Substitutions in an antibody Fv against sperm-specific class P protein 16

Target, sperm-specific class P protein 16 from Rhabditida: MSLTADPPACTVPAAGGSSTHKLVNGGADKLIFKIKSSNNNEYRIVPVFGFVDPSGSKDVVITRTAGAPKEDKLVVHFAPAPADATDAQAAFAAVTPAGTVTIPMSATA

Starting Fv: VH: QVQLVQSGAEVKKPGASVKVSCKGSGYTFTDDYMHWVRQAPGQRLEWIGEIDPGDGYTKYNQKFKGRVTLTVDISASTAYMELSSLRSEDTAVYYCARQHDDYYYQRIDIWGQGTLVTVSS VL: DVVMTQSPLSLPVTPGEPASISCRSSQSVTSGFGYSYLNWYLQKPGQSPQLLIYGASNRASGVPDRFSGSGSGTDFTLKISRVEAEDVGVYYCMQDYGEPPTFGQGTKVEIK

The site includes a polar target loop (S38, N40, N41, E42), strand lysines K36, K70 and K73, a surface around R44 and T65, and the hydrophobic pair V48 and F49. Binder residues carry VH or VL, target residues have no prefix, and numbering is sequential along each chain.

All structures and effects are computed by comparing predicted complexes, and none is measured. Each mutant is made from and judged against the template, the best design so far.

1. VH Y33 rests against K36 and S38, VH R107 has no lasting target contact, and VL E99 forms a salt bridge with K70. Does the mutant with VH Y33F, VH R107T and VL E99Y show enhanced predicted affinity over the starting template? Prediction: No, diminished. VH F33 keeps the same neighbours and VH T107 stays unengaged, while VL Y99 lies against K70 without a charge to pair with it. The lost salt bridge is the likeliest cause, though it is not tested alone.

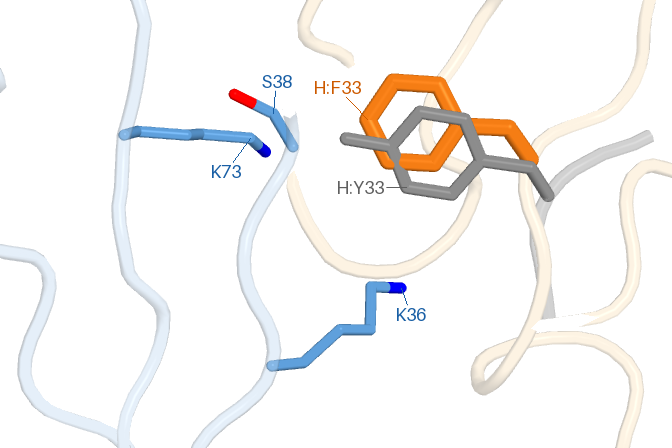
VH Y33F beside K36, S38 and K73, with the old side chain gray, the new one orange and target residues blue. Here and below, any dashes link polar atoms that lie close in one sampled model; the text follows the consensus of the predictions, so the two can differ.

2. VH D52 pairs with K36 and K73, VH D55 pairs with K73, and VL F33 lies across E42, Y43, R44, T63 and T65. Do VH D52P, VH D55E and VL F33Y bring about stronger modelled binding than the template's? Prediction: No, binding weakens greatly. The mutant cannot be placed reliably, so contacts offer no explanation. Proline removes a charge and may distort CDR-H2, and the added hydroxyl may fit poorly at VL 33.

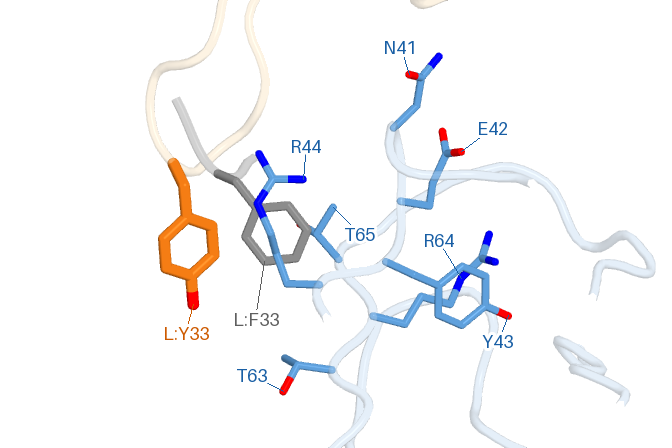
VL F33Y laid onto the template's pose, near E42, Y43, R44 and T65.

3. VH Y103 contacts V48 and F49, VH Y104 has no stable partner, and VL Y37 touches N41 and hydrogen-bonds to the N40 backbone. What happens to binding when the Fv carries VH Y103V, VH Y104H and VL Y37F? Prediction: Binding probably improves, and this mutant becomes the template. VH H104 settles against R44, I45 and V48 and hydrogen-bonds to the I45 backbone. VH V103 still reaches the hydrophobic pair, and VL F37 touches N40 and N41. The compact, polar histidine ring plausibly drives the gain, although its smaller neighbour may help make room.

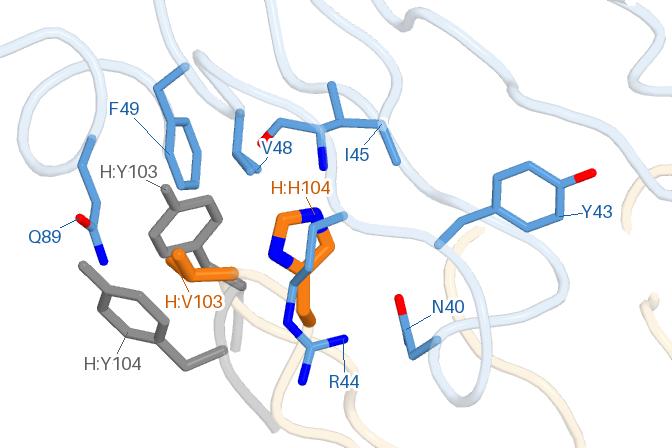
VH Y103V and VH Y104H beside R44, I45, V48 and F49.

4. VH D32 grazes K36, VH D102 makes no regular contact, and VL F37 leans on N40 and N41. How does the mutant with VH D32E, VH D102Q and VL F37N bind compared with the template? Prediction: It is expected to bind more tightly, and all three substitutions are carried forward. VL N37 hydrogen-bonds to N41, while VH E32 only brushes K34 and K36, and VH Q102 brushes Q89. An amide suits this asparagine-rich loop, but VL Y97 loses its backbone bond to N41, so the contacts explain the gain only partly.

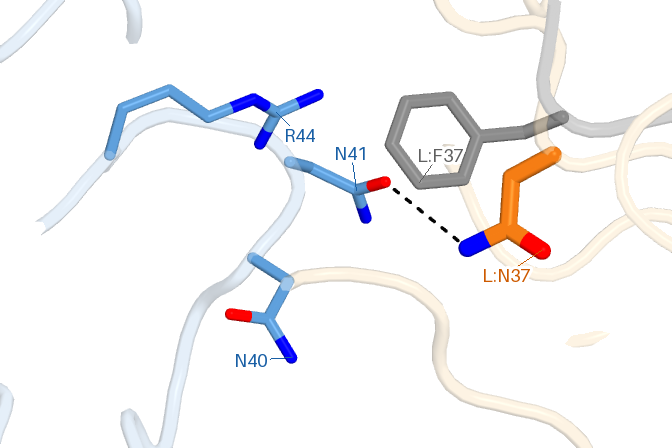
VL F37N beside N40, N41 and R44.

5. VH E32 lightly touches K34 and K36, VH Y33 skims S38 and K73, and VH H104 sits against R44, I45 and V48. Suppose VH E32W, VH Y33W and VH H104K are introduced: what happens to binding? Prediction: It probably weakens. VH W33 makes fuller contact with S38 and K73 and VH W32 stays marginal, but VH K104 disengages. A flexible cation near R44 is probably a poor replacement for histidine, and new salt bridges elsewhere apparently do not compensate.

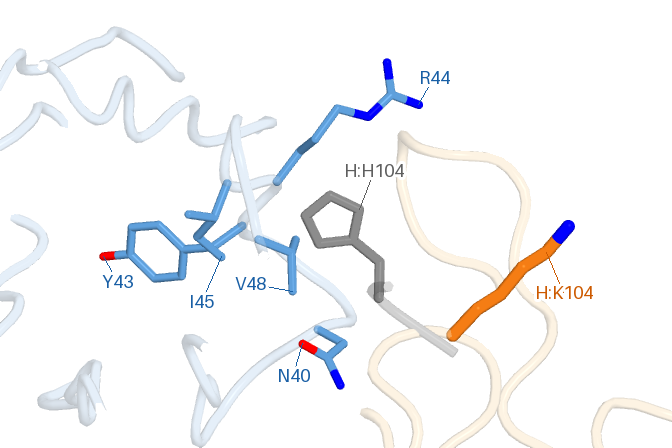
VH H104K beside R44, I45 and V48.

6. In CDR-L1, VL S31 contacts N41, VL G32 just reaches T65, and VL F33 covers E42 to R44 and T63 to T65. True or false: VL S31T, VL G32N and VL F33S together strengthen predicted binding. Prediction: False; binding gets much weaker. No dependable arrangement of the complex emerges, so there are no contacts to read. Losing the broad phenyl surface is the natural suspect, though replacing glycine could also reshape the loop.

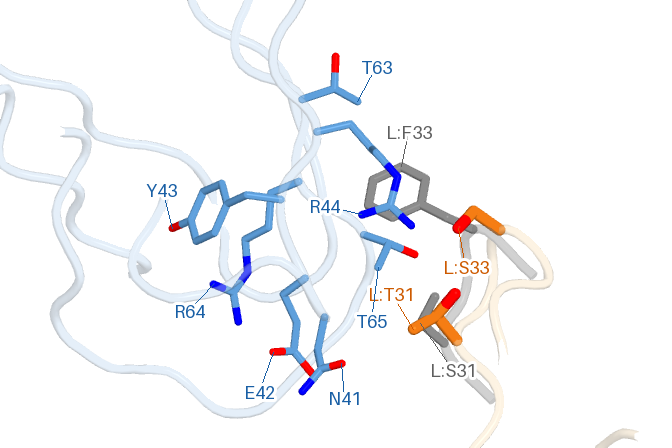
VL F33S and VL S31T laid onto the template's pose, near N41, R44, T63 and T65.

7. VH Y33 skims S38 and K73, VH V103 touches F49, and VH H104 both rests on I45 and bonds to its backbone. Does the mutant with VH Y33F, VH V103Y and VH H104Q show enhanced computed affinity over the template? Prediction: No, diminished. VH F33 meets K36 and S38, and VH Y103 contacts V48 instead of F49. VH Q104 keeps the backbone bond but no longer nestles against I45, which suggests that the ring's shape matters too. The other substitutions may share the cost.

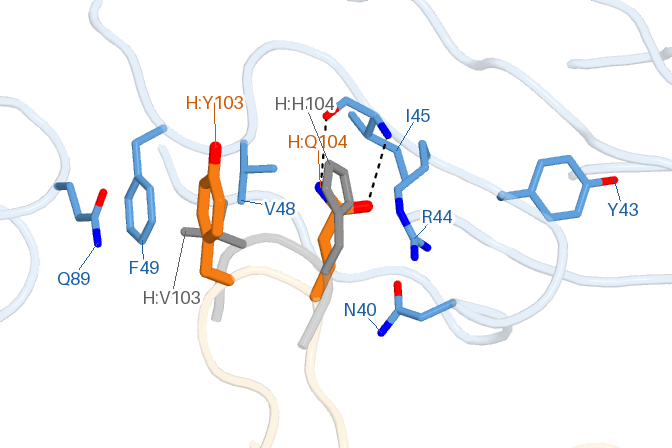
VH H104Q and VH V103Y beside R44, I45, V48 and F49.

8. VL G32 makes only glancing contact with T65. Does VL G32L alone bring about stronger predicted binding than the template's? Prediction: No, binding weakens. Leucine does lie against T65, but the adjacent VL F33 loses R64, and VH Q106 loses a hydrogen bond to N40. Glycine probably allows a loop shape that seats the phenylalanine well, which seems to be worth more than the added contact.

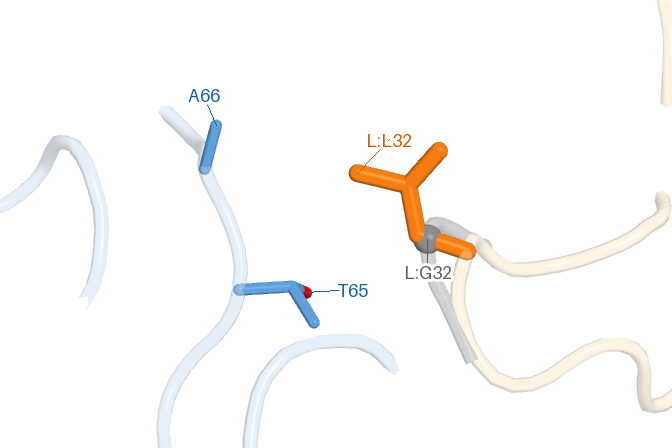
VL G32L beside T65 and A66.

9. VH T30 grazes H77, VL S31 contacts N41, and VL F33 occupies the surface around R44 and T65. What happens to binding when the Fv carries VH T30N, VL S31Y and VL F33E? Prediction: Binding probably deteriorates sharply. The Fv shifts: VL E33 finds no lasting partner, VL Y31 lands on A14, A15, A66 and G67, and VH H104 leaves I45 and V48, though VH N30 gains a backbone bond to K36. A carboxylate probably cannot anchor the loop as the ring does, and the bulky tyrosine may encourage the move.

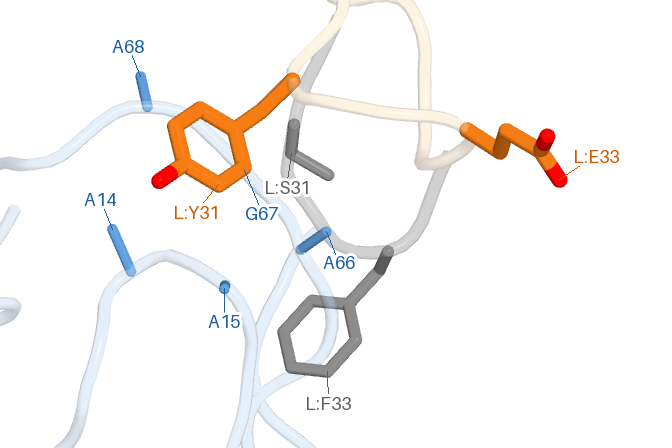
VL F33E and VL S31Y near A14, A15, A66 and G67, with the template laid onto the mutant's pose.

10. VH D31 bonds through its backbone to K36, VH H104 engages R44, I45 and V48, and VL N37 bonds to N41. How does the mutant with VH D31G, VH H104R and VL N37Y bind compared with the template? Prediction: It is expected to bind far more weakly. VH G31 only brushes K34 and K36, VL Y37 resumes its original contacts, and VH R104 trades the histidine's contacts for a positive charge close to R44. Repulsion is a likely contributor, consistent with the lysine in mutant 5.

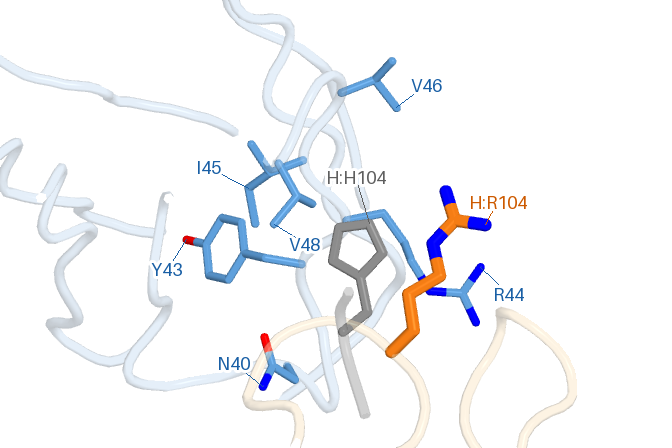
VH H104R beside R44, I45 and V48.

11. VH D31 engages the target through a hydrogen bond from its backbone to K36. Suppose VH D31V alone is introduced: what happens to binding? Prediction: It likely improves, and this mutant becomes the template. Valine keeps the backbone bond and adds contact with H77 and P97, whose rings probably suit a small hydrophobic group better than a carboxylate. Elsewhere, VH D101 replaces VH Q106 in hydrogen bonding to N40, and VL Y35 also reaches N40.

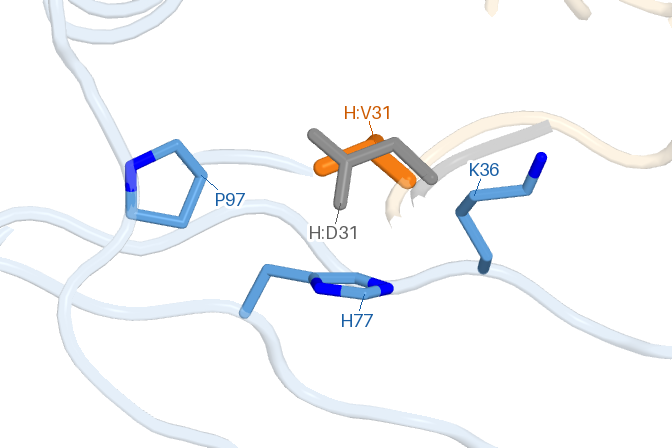
VH D31V beside K36, H77 and P97.

12. VH D101 bonds to N40, VL Y35 rests on N40 and N41, and VL N37 bonds to N41. True or false: VH D101Y, VL Y35F and VL N37S together strengthen modelled binding. Prediction: False; binding gets weaker. VH Y101 still bonds to N40, touches K36 and V48, and adds a backbone bond to K34. VL S37 keeps the bond to N41, but VL F35 leaves the asparagines and only grazes R44. That withdrawal, or the lost negative charge near the lysines, may outweigh the new contacts.

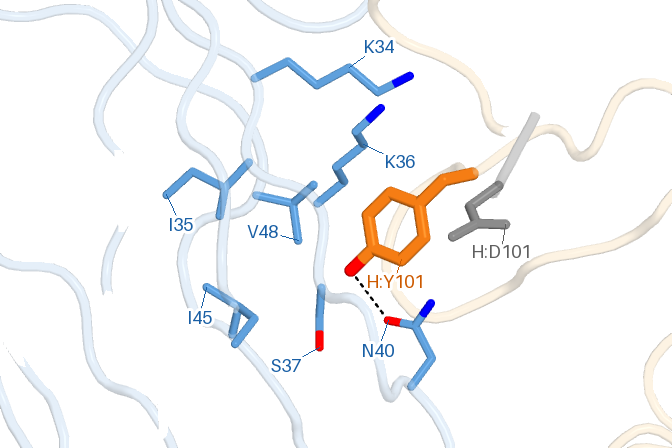
VH D101Y beside K34, K36, N40 and V48.

13. The template retains VH D101 and its bond to N40. Does the single mutant VH D101L show enhanced predicted affinity? Prediction: No, diminished. Leucine touches K36 and makes a backbone bond to K34, while VH Q106 takes over bonding to N40. As in mutant 12, the charge is gone and VL 35 loses N40 and N41, so aspartate may both complement the lysines and help organize the contacts around this loop.

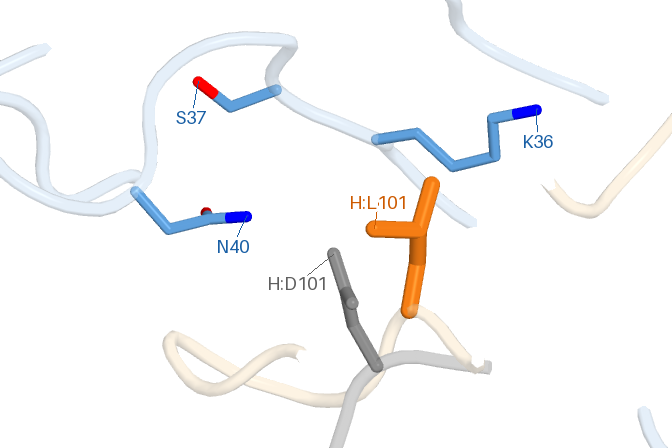
VH D101L beside K36, S37 and N40.

14. In the current template VH E32 forms a salt bridge with K36, VH Y33 lies against that lysine, and VL G32 just reaches T65. Do VH E32D, VH Y33F and VL G32L bring about stronger computed binding? Prediction: No, binding weakens greatly. The shorter VH D32 loses the salt bridge, although VH D52 gains one, and VH F33 contacts K36 and S38. VL L32 meets T65, and VL F33 again loses R64. The drop exceeds that of mutant 8, so the VH substitutions probably add to the harm, though the templates differ.

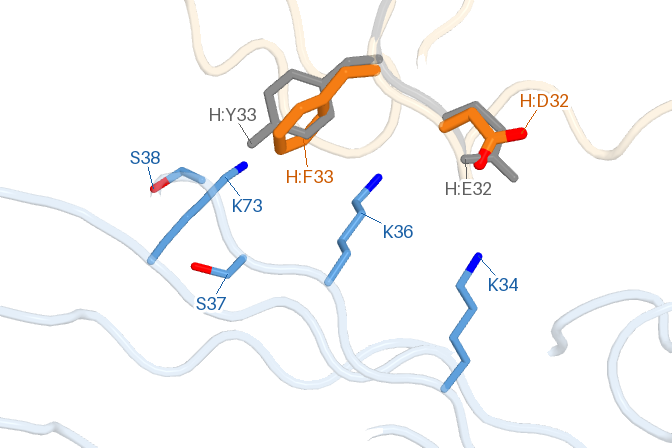
VH Y33F and VH E32D beside K34, K36, S38 and K73.

15. VH T30 and VH H100 lightly touch H77 and K34 respectively, while VL F33 spans E42 to R44 and T63 to T65. What happens to binding when the Fv carries VH T30Y, VH H100W and VL F33L? Prediction: Binding probably deteriorates a great deal. VH Y30 lies against H77 and P97 and bonds to the P97 backbone, and VH W100 remains peripheral. VL L33 keeps only R44 and T65, while VL S31 and VL Y35 lose contacts with the asparagine loop. Hydrophobicity without a flat ring seems insufficient at VL 33, though that substitution is not isolated.

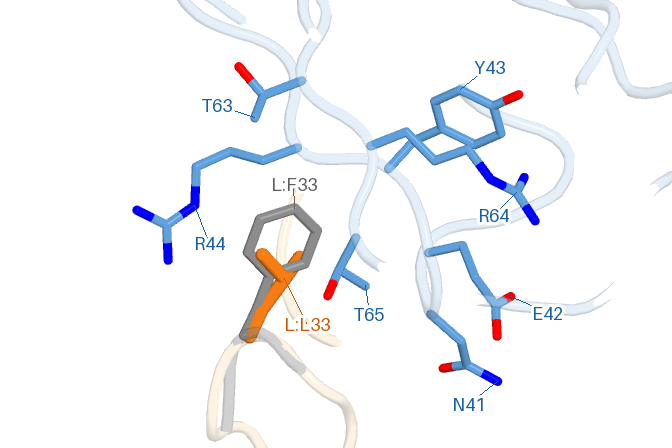
VL F33L beside E42, Y43, R44, T63, R64 and T65.

The best design overall is mutant 11, predicted to bind far better than the start. It carries VH D31V, VH D32E, VH D102Q, VH Y103V, VH Y104H and VL Y37N.

Final Fv: VH: QVQLVQSGAEVKKPGASVKVSCKGSGYTFTVEYMHWVRQAPGQRLEWIGEIDPGDGYTKYNQKFKGRVTLTVDISASTAYMELSSLRSEDTAVYYCARQHDQVHYQRIDIWGQGTLVTVSS VL: DVVMTQSPLSLPVTPGEPASISCRSSQSVTSGFGYSNLNWYLQKPGQSPQLLIYGASNRASGVPDRFSGSGSGTDFTLKISRVEAEDVGVYYCMQDYGEPPTFGQGTKVEIK

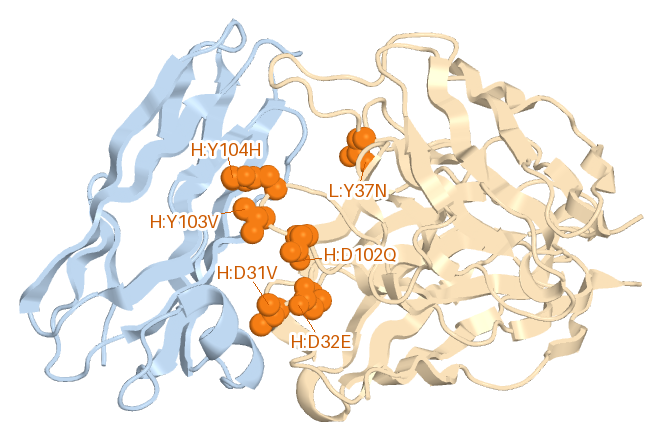
The final complex, with the target pale blue, the binder pale orange and side chains that differ from the start as orange spheres.

The predictions favor a binder with two well-seated rings: phenylalanine at VL 33, next to glycine at VL 32, covering the surface around R44 and T65, and histidine at VH 104, fitting against I45 and bonding to its backbone. They also favor a small hydrophobic side chain at VH 31, facing H77 and P97. The N40 and N41 loop is best served by polar partners, here VH D101, VL Y35 and VL N37. The lysines are met by acids, with VH E32 at K36, VH D52 and VH D55 at K73, and VL E99 at K70.

The predictions disfavor leucine at VL 32 or VH 101, each tested alone. Combined substitutions also argue against a positive charge at VH 104 and against removing or shortening the acids that pair with lysines. Above all, they argue against replacing VL F33, since every mutant that does so is predicted to bind far more weakly.